# Binder mutations at the strand and helix surface of a HicA family toxin

The binder covered a surface of the target, a type II toxin-antitoxin system HicA family toxin from Synechococcales, formed by several strands, a helix and adjoining loops. This surface mixed small residues and histidines with arginines and other polar side chains.

Target sequence: MVRLSGFRYRDVVKRLKRVGFAFDRQAAGSHEIWYQASGQRYTTIPNHPGDMPEGTLRAILRQAGVSVDDFLAH

Starting binder sequence: SKKKKEAKKELKEILKKYIYKDPVKLWLKIDELIKKYGIPPYSSKDYDKIGEIFNNYFEKLEKGEIIEDPNEPPFFLEVAYILILDEKIDKLSQ

Structure prediction before any mutation:
């Protein structure tokens, strides 16, 4: 099973930027809405310190329409 | 309490309108609700619980213990956050 552990906010947004996501706006709490114009998709990313829980990252990628393989390739 | 009941009613109305239709507007309305009722921001413990909810869901899905109905909305990212928000509302009016 491929693990998605050890990624922090900075790591996640860097990789999502490479597939065309950009910061769109601040949402509730530390949540940020990120938008990919090419796919017309949003995902919500917590800007919170420490390692992002693996399940949260999987949910972010699923909402973004980004496969785990594509995320890890960067 | 009256404050708790009002917050839950308003959350239900927000979800009915936006949850599977407009995720951007959903989050904006949730932010307004949090501010209106003085709900504490998501803590590190809240984020840990959210991660556990997703971890459990995806593990069960991968093992075939959950099968998503193609005629129903999938388990969206917002669902776990909303479940925790509902718990935070329960702590109002102490």
């Amino acid at each position: 099973m491929v693990r998605l552990s050890g990624f922090r906010y900075r790591d996640v947004v860097k990789r999502l930027k490479r597939v065309g996501f950009a910061f769109d706006r601040q949402a509730a709490g530390s949540h940020e809405i990120w938008y990919q114009a090419s796919g017309q998709r949003y995902t919500t990313i917590p800007n919170h310190p420490g390692d992002m829980p693996e399940g949260t990252l999987r949910a972010i990628l699923r909402q973004a329409g980004v496969s785990v393989d594509d995320f890890l390739a960067h | 309490s009256k404050k708790k009941k009002e917050a839950k009613k308003e959350l239900k109305e927000i979800l009915k309108k936006y949850i599977y239709k407009d995720p951007v507007k959903l989050w904006l309305k949730i932010d307004e609700l949090i501010k209106k009722y003085g709900i504490p921001p998501y803590s590190s413990k809240d984020y840990d619980k959210i991660g556990e909810i997703f971890n459990n869901y995806f593990e069960k899905l991968e093992k075939g213990e959950i099968i998503e109905d193609p005629n129903e909305p999938p388990f969206f990212l917002e669902v776990a956050y909303i479940l925790i928000l509902d718990e935070k509302i329960d702590k109002l009016s102490q």

All structures and gains or losses in binding were computed, and none was checked by measurement. Each step mutated the binder and was compared with the best design so far.

## The target helix and adjacent strands

With F58Y/L77I, in binder helices 3 and 4, predicted binding stayed about level. Y58 kept phenylalanine's packing on target R58 and A59 but lost R62, while I77, like leucine, lay against target A59 and I60. These conservative mutations were not retained.

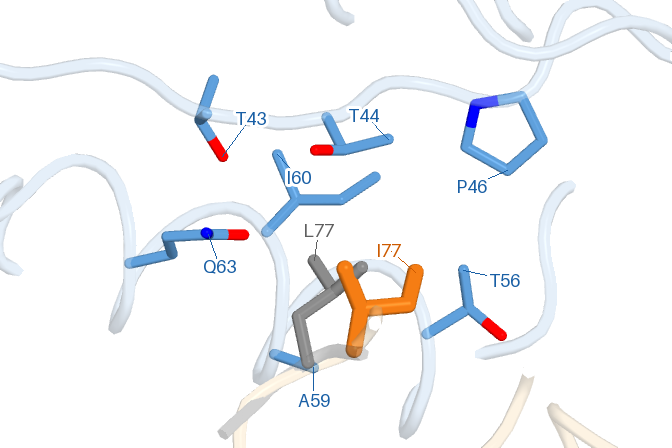
L77I beside target P46, A59 and I60, with the old side chain gray, the new one orange and target residues blue. Here and below, any dashes link polar atoms that lie close in one sampled model; only those that persist from model to model count as bonds in the text.

P23Q, in helix 2, was expected to enhance affinity and was carried forward. Proline had made no lasting contact, whereas glutamine packed on target Y42 and hydrogen-bonded to target T44 and Q63. Its longer reach and its amide, both donor and acceptor, probably suited this polar patch.

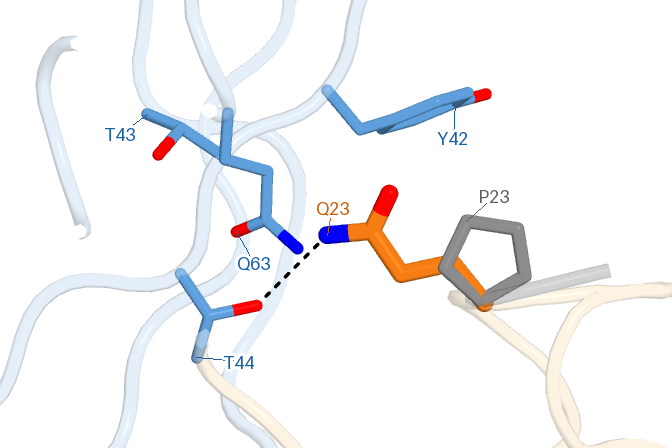
P23Q with target Y42, T44 and Q63.

N55L, in helix 3, made the modelled interaction much weaker and was discarded. Asparagine had hydrogen-bonded to the backbone of target G55; leucine rested against target E54 instead. A hydrocarbon side chain cannot satisfy a backbone polar group, which may explain the cost.

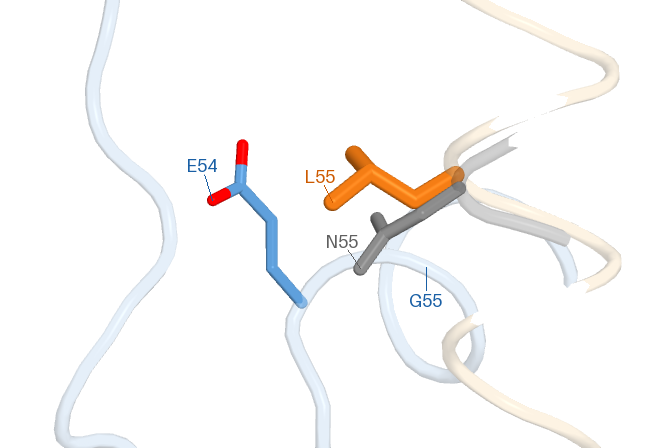
N55L with target E54 and G55.

## The histidine loop and the helix face

The next step, D48Y in helix 3, was predicted to boost binding and joined P23Q in the best design so far. Aspartate had had no steady partner, but tyrosine packed on target H48, and binder Y47 gained contact with target P53. An aromatic ring plausibly covered the histidine better than a short carboxylate could.

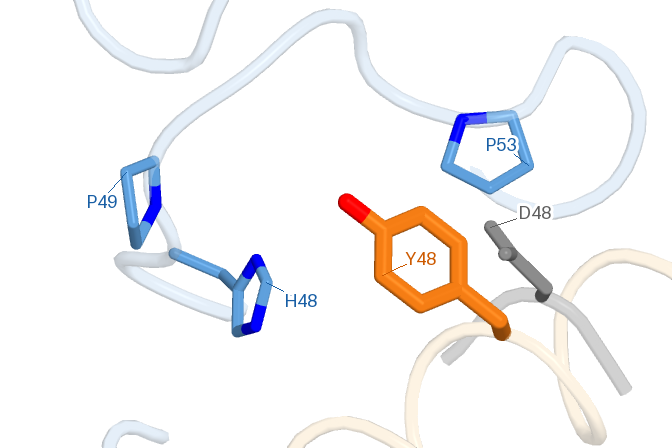
D48Y with target H48, P49 and P53.

With F54Q/Y57W, both in helix 3, the modelled interface deteriorated. Glutamine gave up phenylalanine's packing on target A59, stayed on G55, and gained packing and a hydrogen bond at T56. Tryptophan lost tyrosine's marginal contact with target R62. Either mutation could have been responsible, and neither was kept.

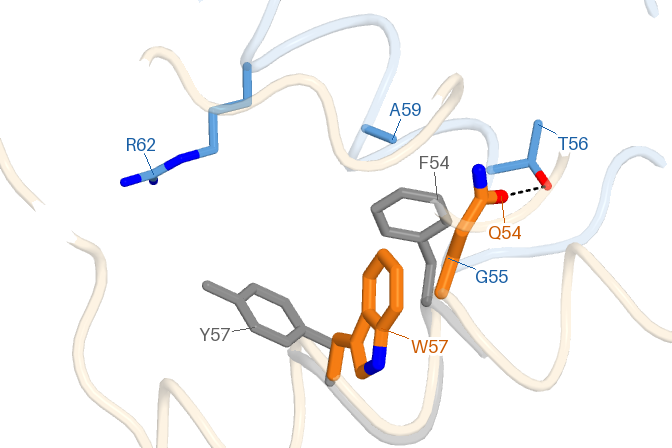
F54Q/Y57W with target G55, T56, A59 and R62.

E68N, in a binder loop, left expected affinity essentially unchanged and was not adopted. The salt bridge to target R62 dwindled to a glancing contact, while binder Y57 gained a hydrogen bond to that arginine. The charge pair thus appeared replaceable.

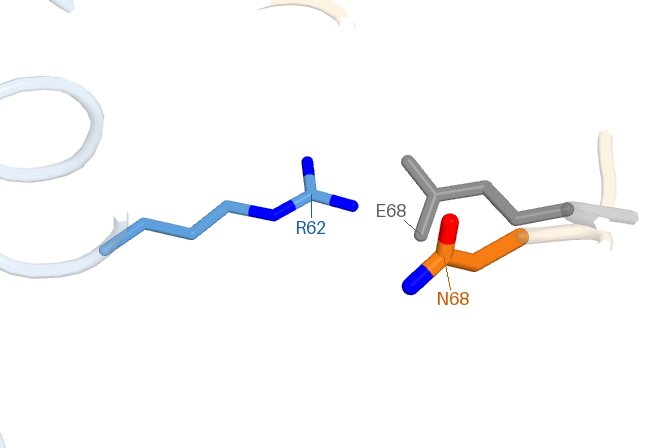
E68N with target R62.

F54L/L83I strengthened the modelled interaction, and both mutations were carried forward. Leucine kept phenylalanine's contacts with target G55 and A59 and added T56, suggesting a good fit against these small helix residues. Position 83, in helix 4, had no steady target contact with either side chain, but the two contributions were not separated.

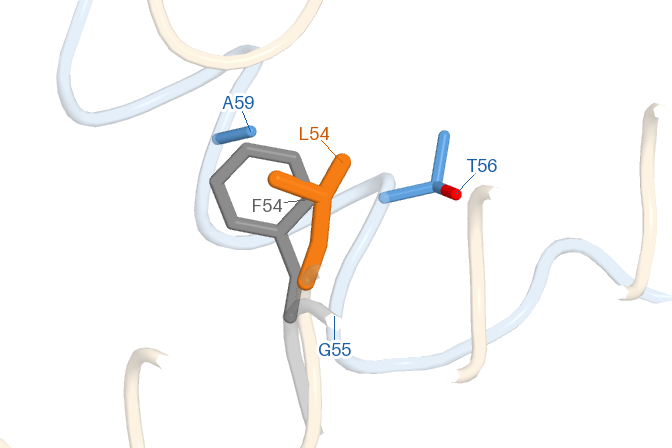
F54L with target G55, T56 and A59.

## The strand face

W27G, in helix 2, was predicted to diminish binding and was rejected. Tryptophan had spread over target A27, A28, H31, I33 and T44, whereas glycine only grazed A28. Removing the indole presumably left this patch uncovered, and glycine also tends to destabilize helices.

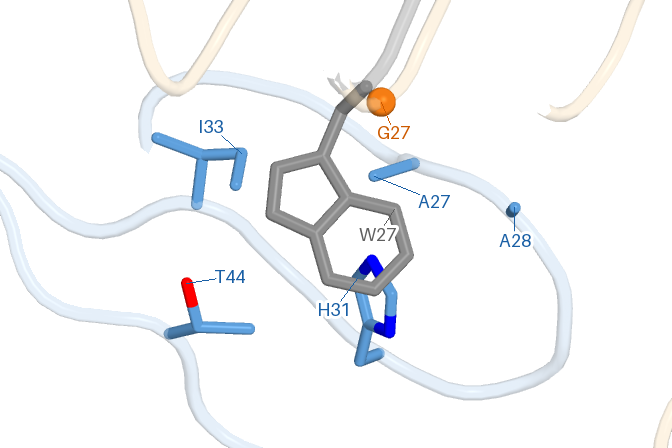
W27G with target A27, A28, H31, I33 and T44.

W27I was expected to reduce affinity, so tryptophan stayed. Of the same patch, isoleucine reached only target I33. Hydrophobicity alone seemed insufficient where a broad, flat ring had spanned neighbouring strands.

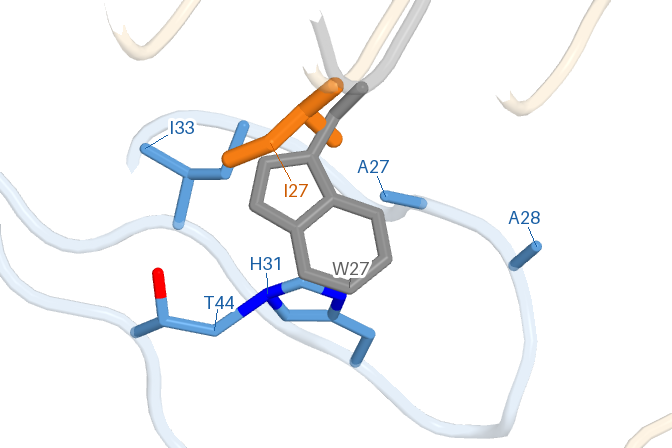
W27I with target A27, A28, H31, I33 and T44.

The modelled interaction became weaker with Y42F, in a binder loop, and the mutation was dropped. Tyrosine had packed on target G29 and H31, but phenylalanine held no steady contact. The hydroxyl may have helped seat the ring, although no hydrogen bond to the target was seen.

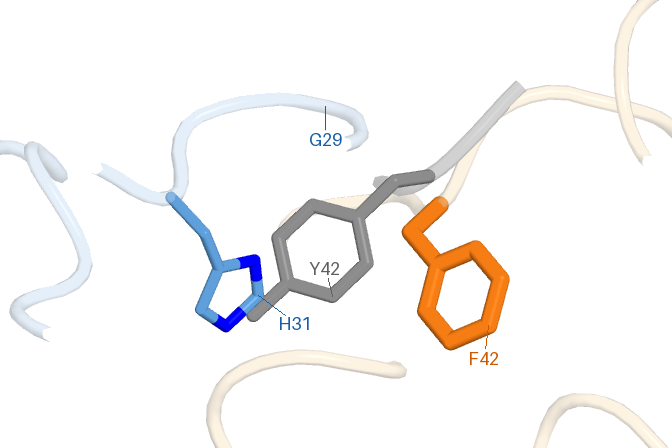
Binder Y42F with target G29 and H31.

Q23E was predicted to diminish binding and was set aside. Glutamine's packing on target Y42 and hydrogen bond to T44 disappeared, and glutamate merely brushed target Q63. Since the side chains are similar in size, the added charge or the loss of the amide donor was the likely cause.

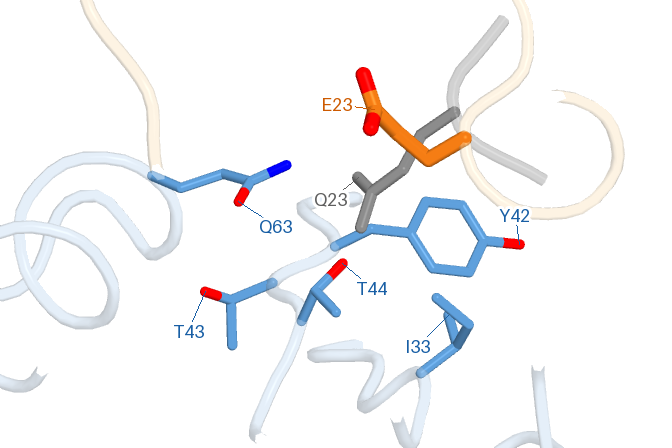
Q23E with target Y42, T44 and Q63.

## The rim and the helix face

Under I30F/E62L, in helices 2 and 3, the modelled interface deteriorated, and the pair was discarded. Phenylalanine lost isoleucine's faint contact with target A28, while leucine packed on target M1 as glutamate had. Binder W27 also slipped off target A28 and I33, a change attributable to either mutation.

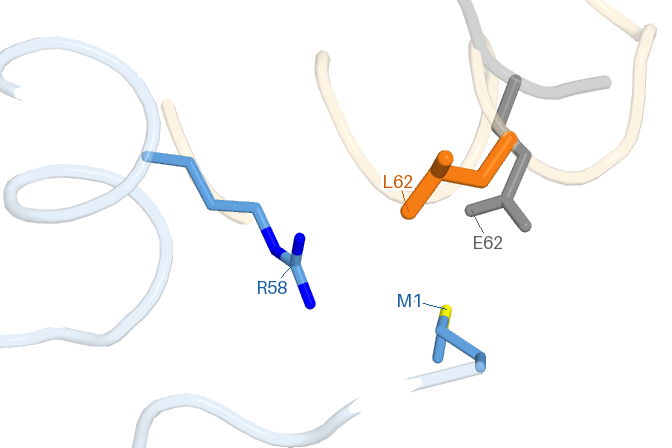
E62L with target M1 and R58.

L54H/F75L was expected to reduce affinity sharply and was not retained. Histidine kept leucine's contacts with target G55, T56 and A59 and added a hydrogen bond to T56. In the loop, L75 grazed target R62, where phenylalanine had had no steady contact. These contacts did not explain the loss; a polar ring may have fitted poorly, or F75 may have supported the binder's fold.

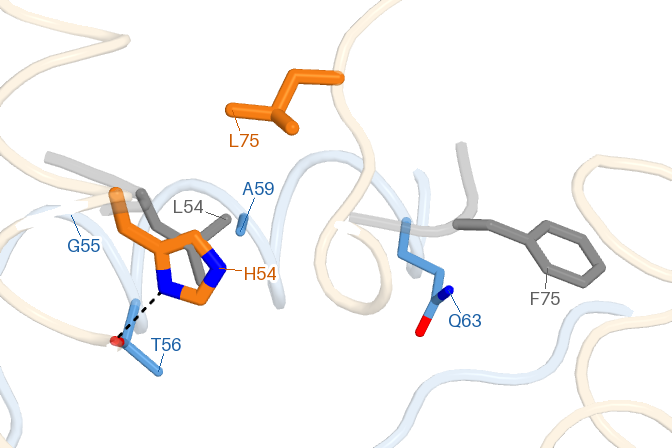
L54H/F75L with target G55, T56, A59 and Q63.

E62L on its own was predicted to diminish binding, so glutamate remained. Packing on target M1 persisted, but binder W27 lost target A28 and binder Y42 lost target G29. The negative charge may have complemented nearby target R58, although the best design so far showed no steady salt bridge there.

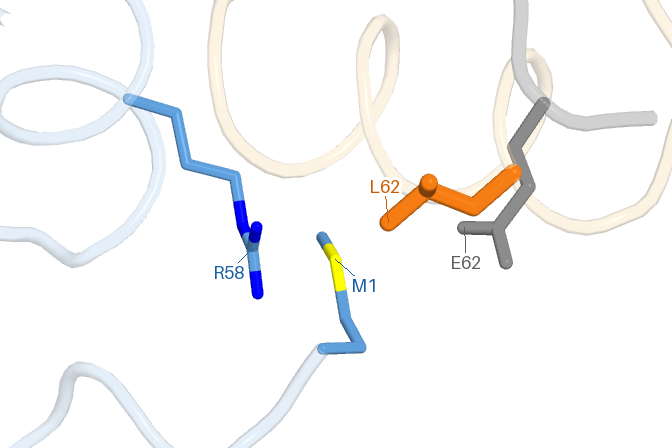
E62L with target M1 and R58.

L54Y made the modelled interaction far weaker and was rejected. Tyrosine touched the same target residues as leucine, G55, T56 and A59, so the contacts alone gave little explanation. Extra bulk and a hydroxyl pressed against the helix could have been costly, consistent with the earlier losses in designs with polar residues here.

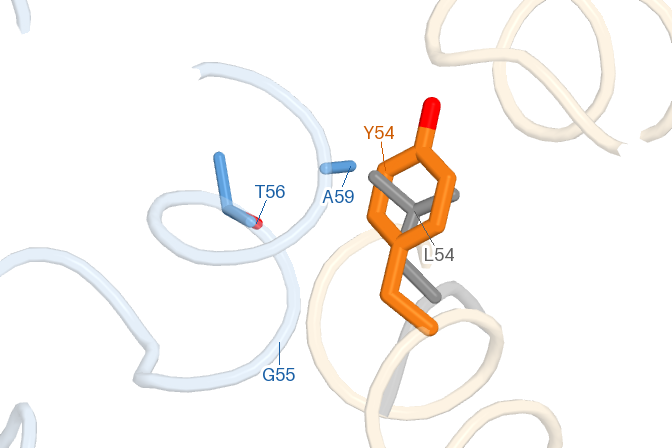
L54Y with target G55, T56 and A59.

I50Q/L77N was expected to reduce affinity and was not kept. In helix 3, glutamine hydrogen-bonded to target H31, where isoleucine had only skimmed T56. Asparagine traded leucine's packing on target P46 for a hydrogen bond to the T56 backbone. The new bonds may not have repaid the cost of burying polar groups, though neither mutation was tested alone.

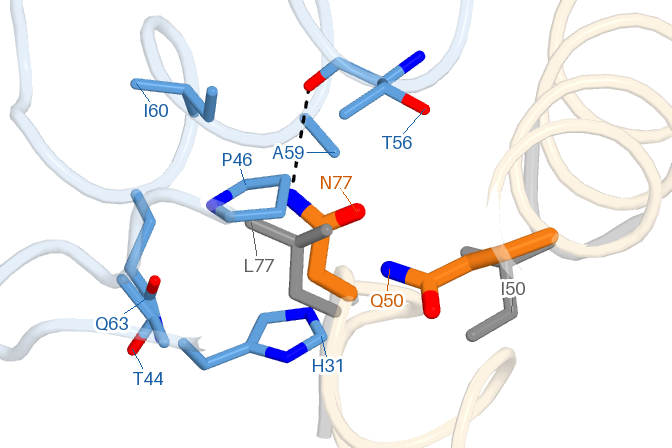
I50Q/L77N with target H31, P46 and T56.

P74Y, in a binder loop, weakened the modelled interaction and was discarded. Proline had scarcely reached target R62; tyrosine packed on it and hydrogen-bonded through its backbone to target Q63. However, binder Y42 lost target G29 and H31, perhaps because removing the rigid proline shifted the binder.

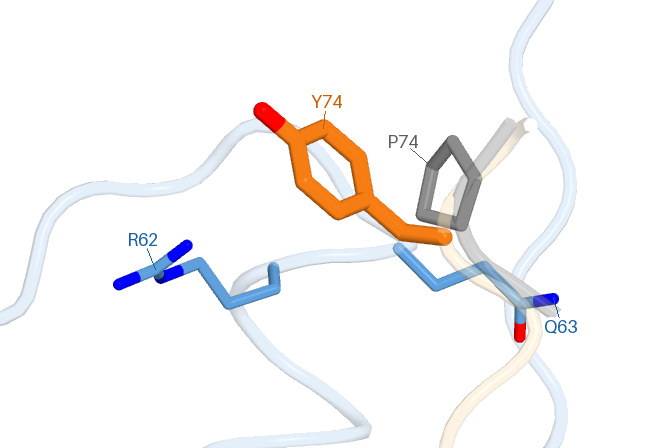
P74Y with target R62 and Q63.

I30L had no appreciable effect on predicted binding and was not adopted. Isoleucine's marginal contact with target A28 vanished, while binder D31 packed there. Position 30 seemed to accept either aliphatic side chain.

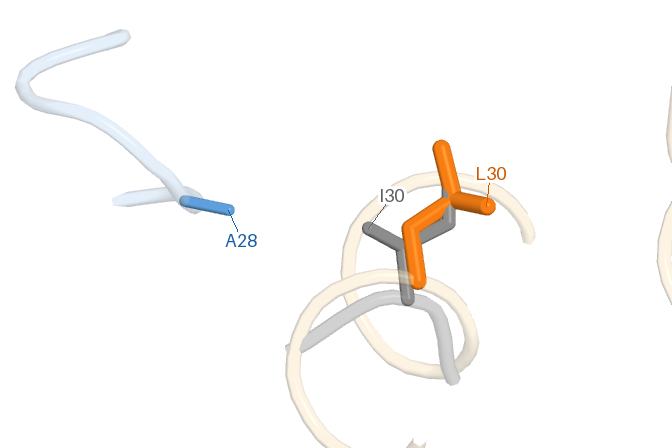
I30L with target A28.

## The complete interface

The best design overall carried P23Q/D48Y/F54L/L83I. It was predicted to bind far more strongly than the starting design, with a confidently modelled interface.

Final binder sequence: SKKKKEAKKELKEILKKYIYKDQVKLWLKIDELIKKYGIPPYSSKDYYKIGEILNNYFEKLEKGEIIEDPNEPPFFLEVAYIIILDEKIDKLSQ

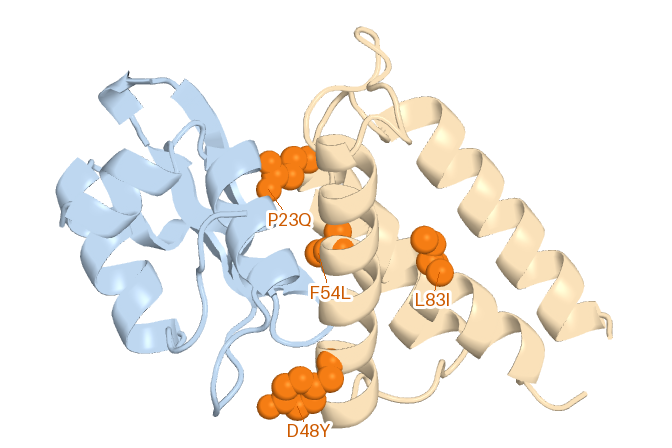
The final complex, with the target pale blue, the binder pale orange and side chains differing from the start as orange spheres.

## What the target wants from a binder

On the target's strands, the predictions favored a broad tryptophan at binder position 27 and a neutral glutamine at 23, hydrogen-bonded to target T44. They favored tyrosine at binder 42, against target G29 and H31, and at 48, against target H48. Along the target helix, they favored asparagine over leucine at 55, glutamate over leucine at 62, and a compact nonpolar leucine at 54, although that leucine arrived together with L83I.

Binder V24, S44, Y47, F76, E78 and Y81 also contacted the target but were never varied. F58 and L77 supplied further packing and tolerated conservative replacement together, and the salt bridge from binder E68 appeared dispensable.

The predictions argued against shrinking W27, charging position 23, removing the hydroxyl of binder Y42, replacing P74 with tyrosine, and especially placing tyrosine at 54 or leucine at 55. Polar replacements of nonpolar residues facing the target helix, tried only within paired mutations, accompanied weaker predicted binding even when they added hydrogen bonds.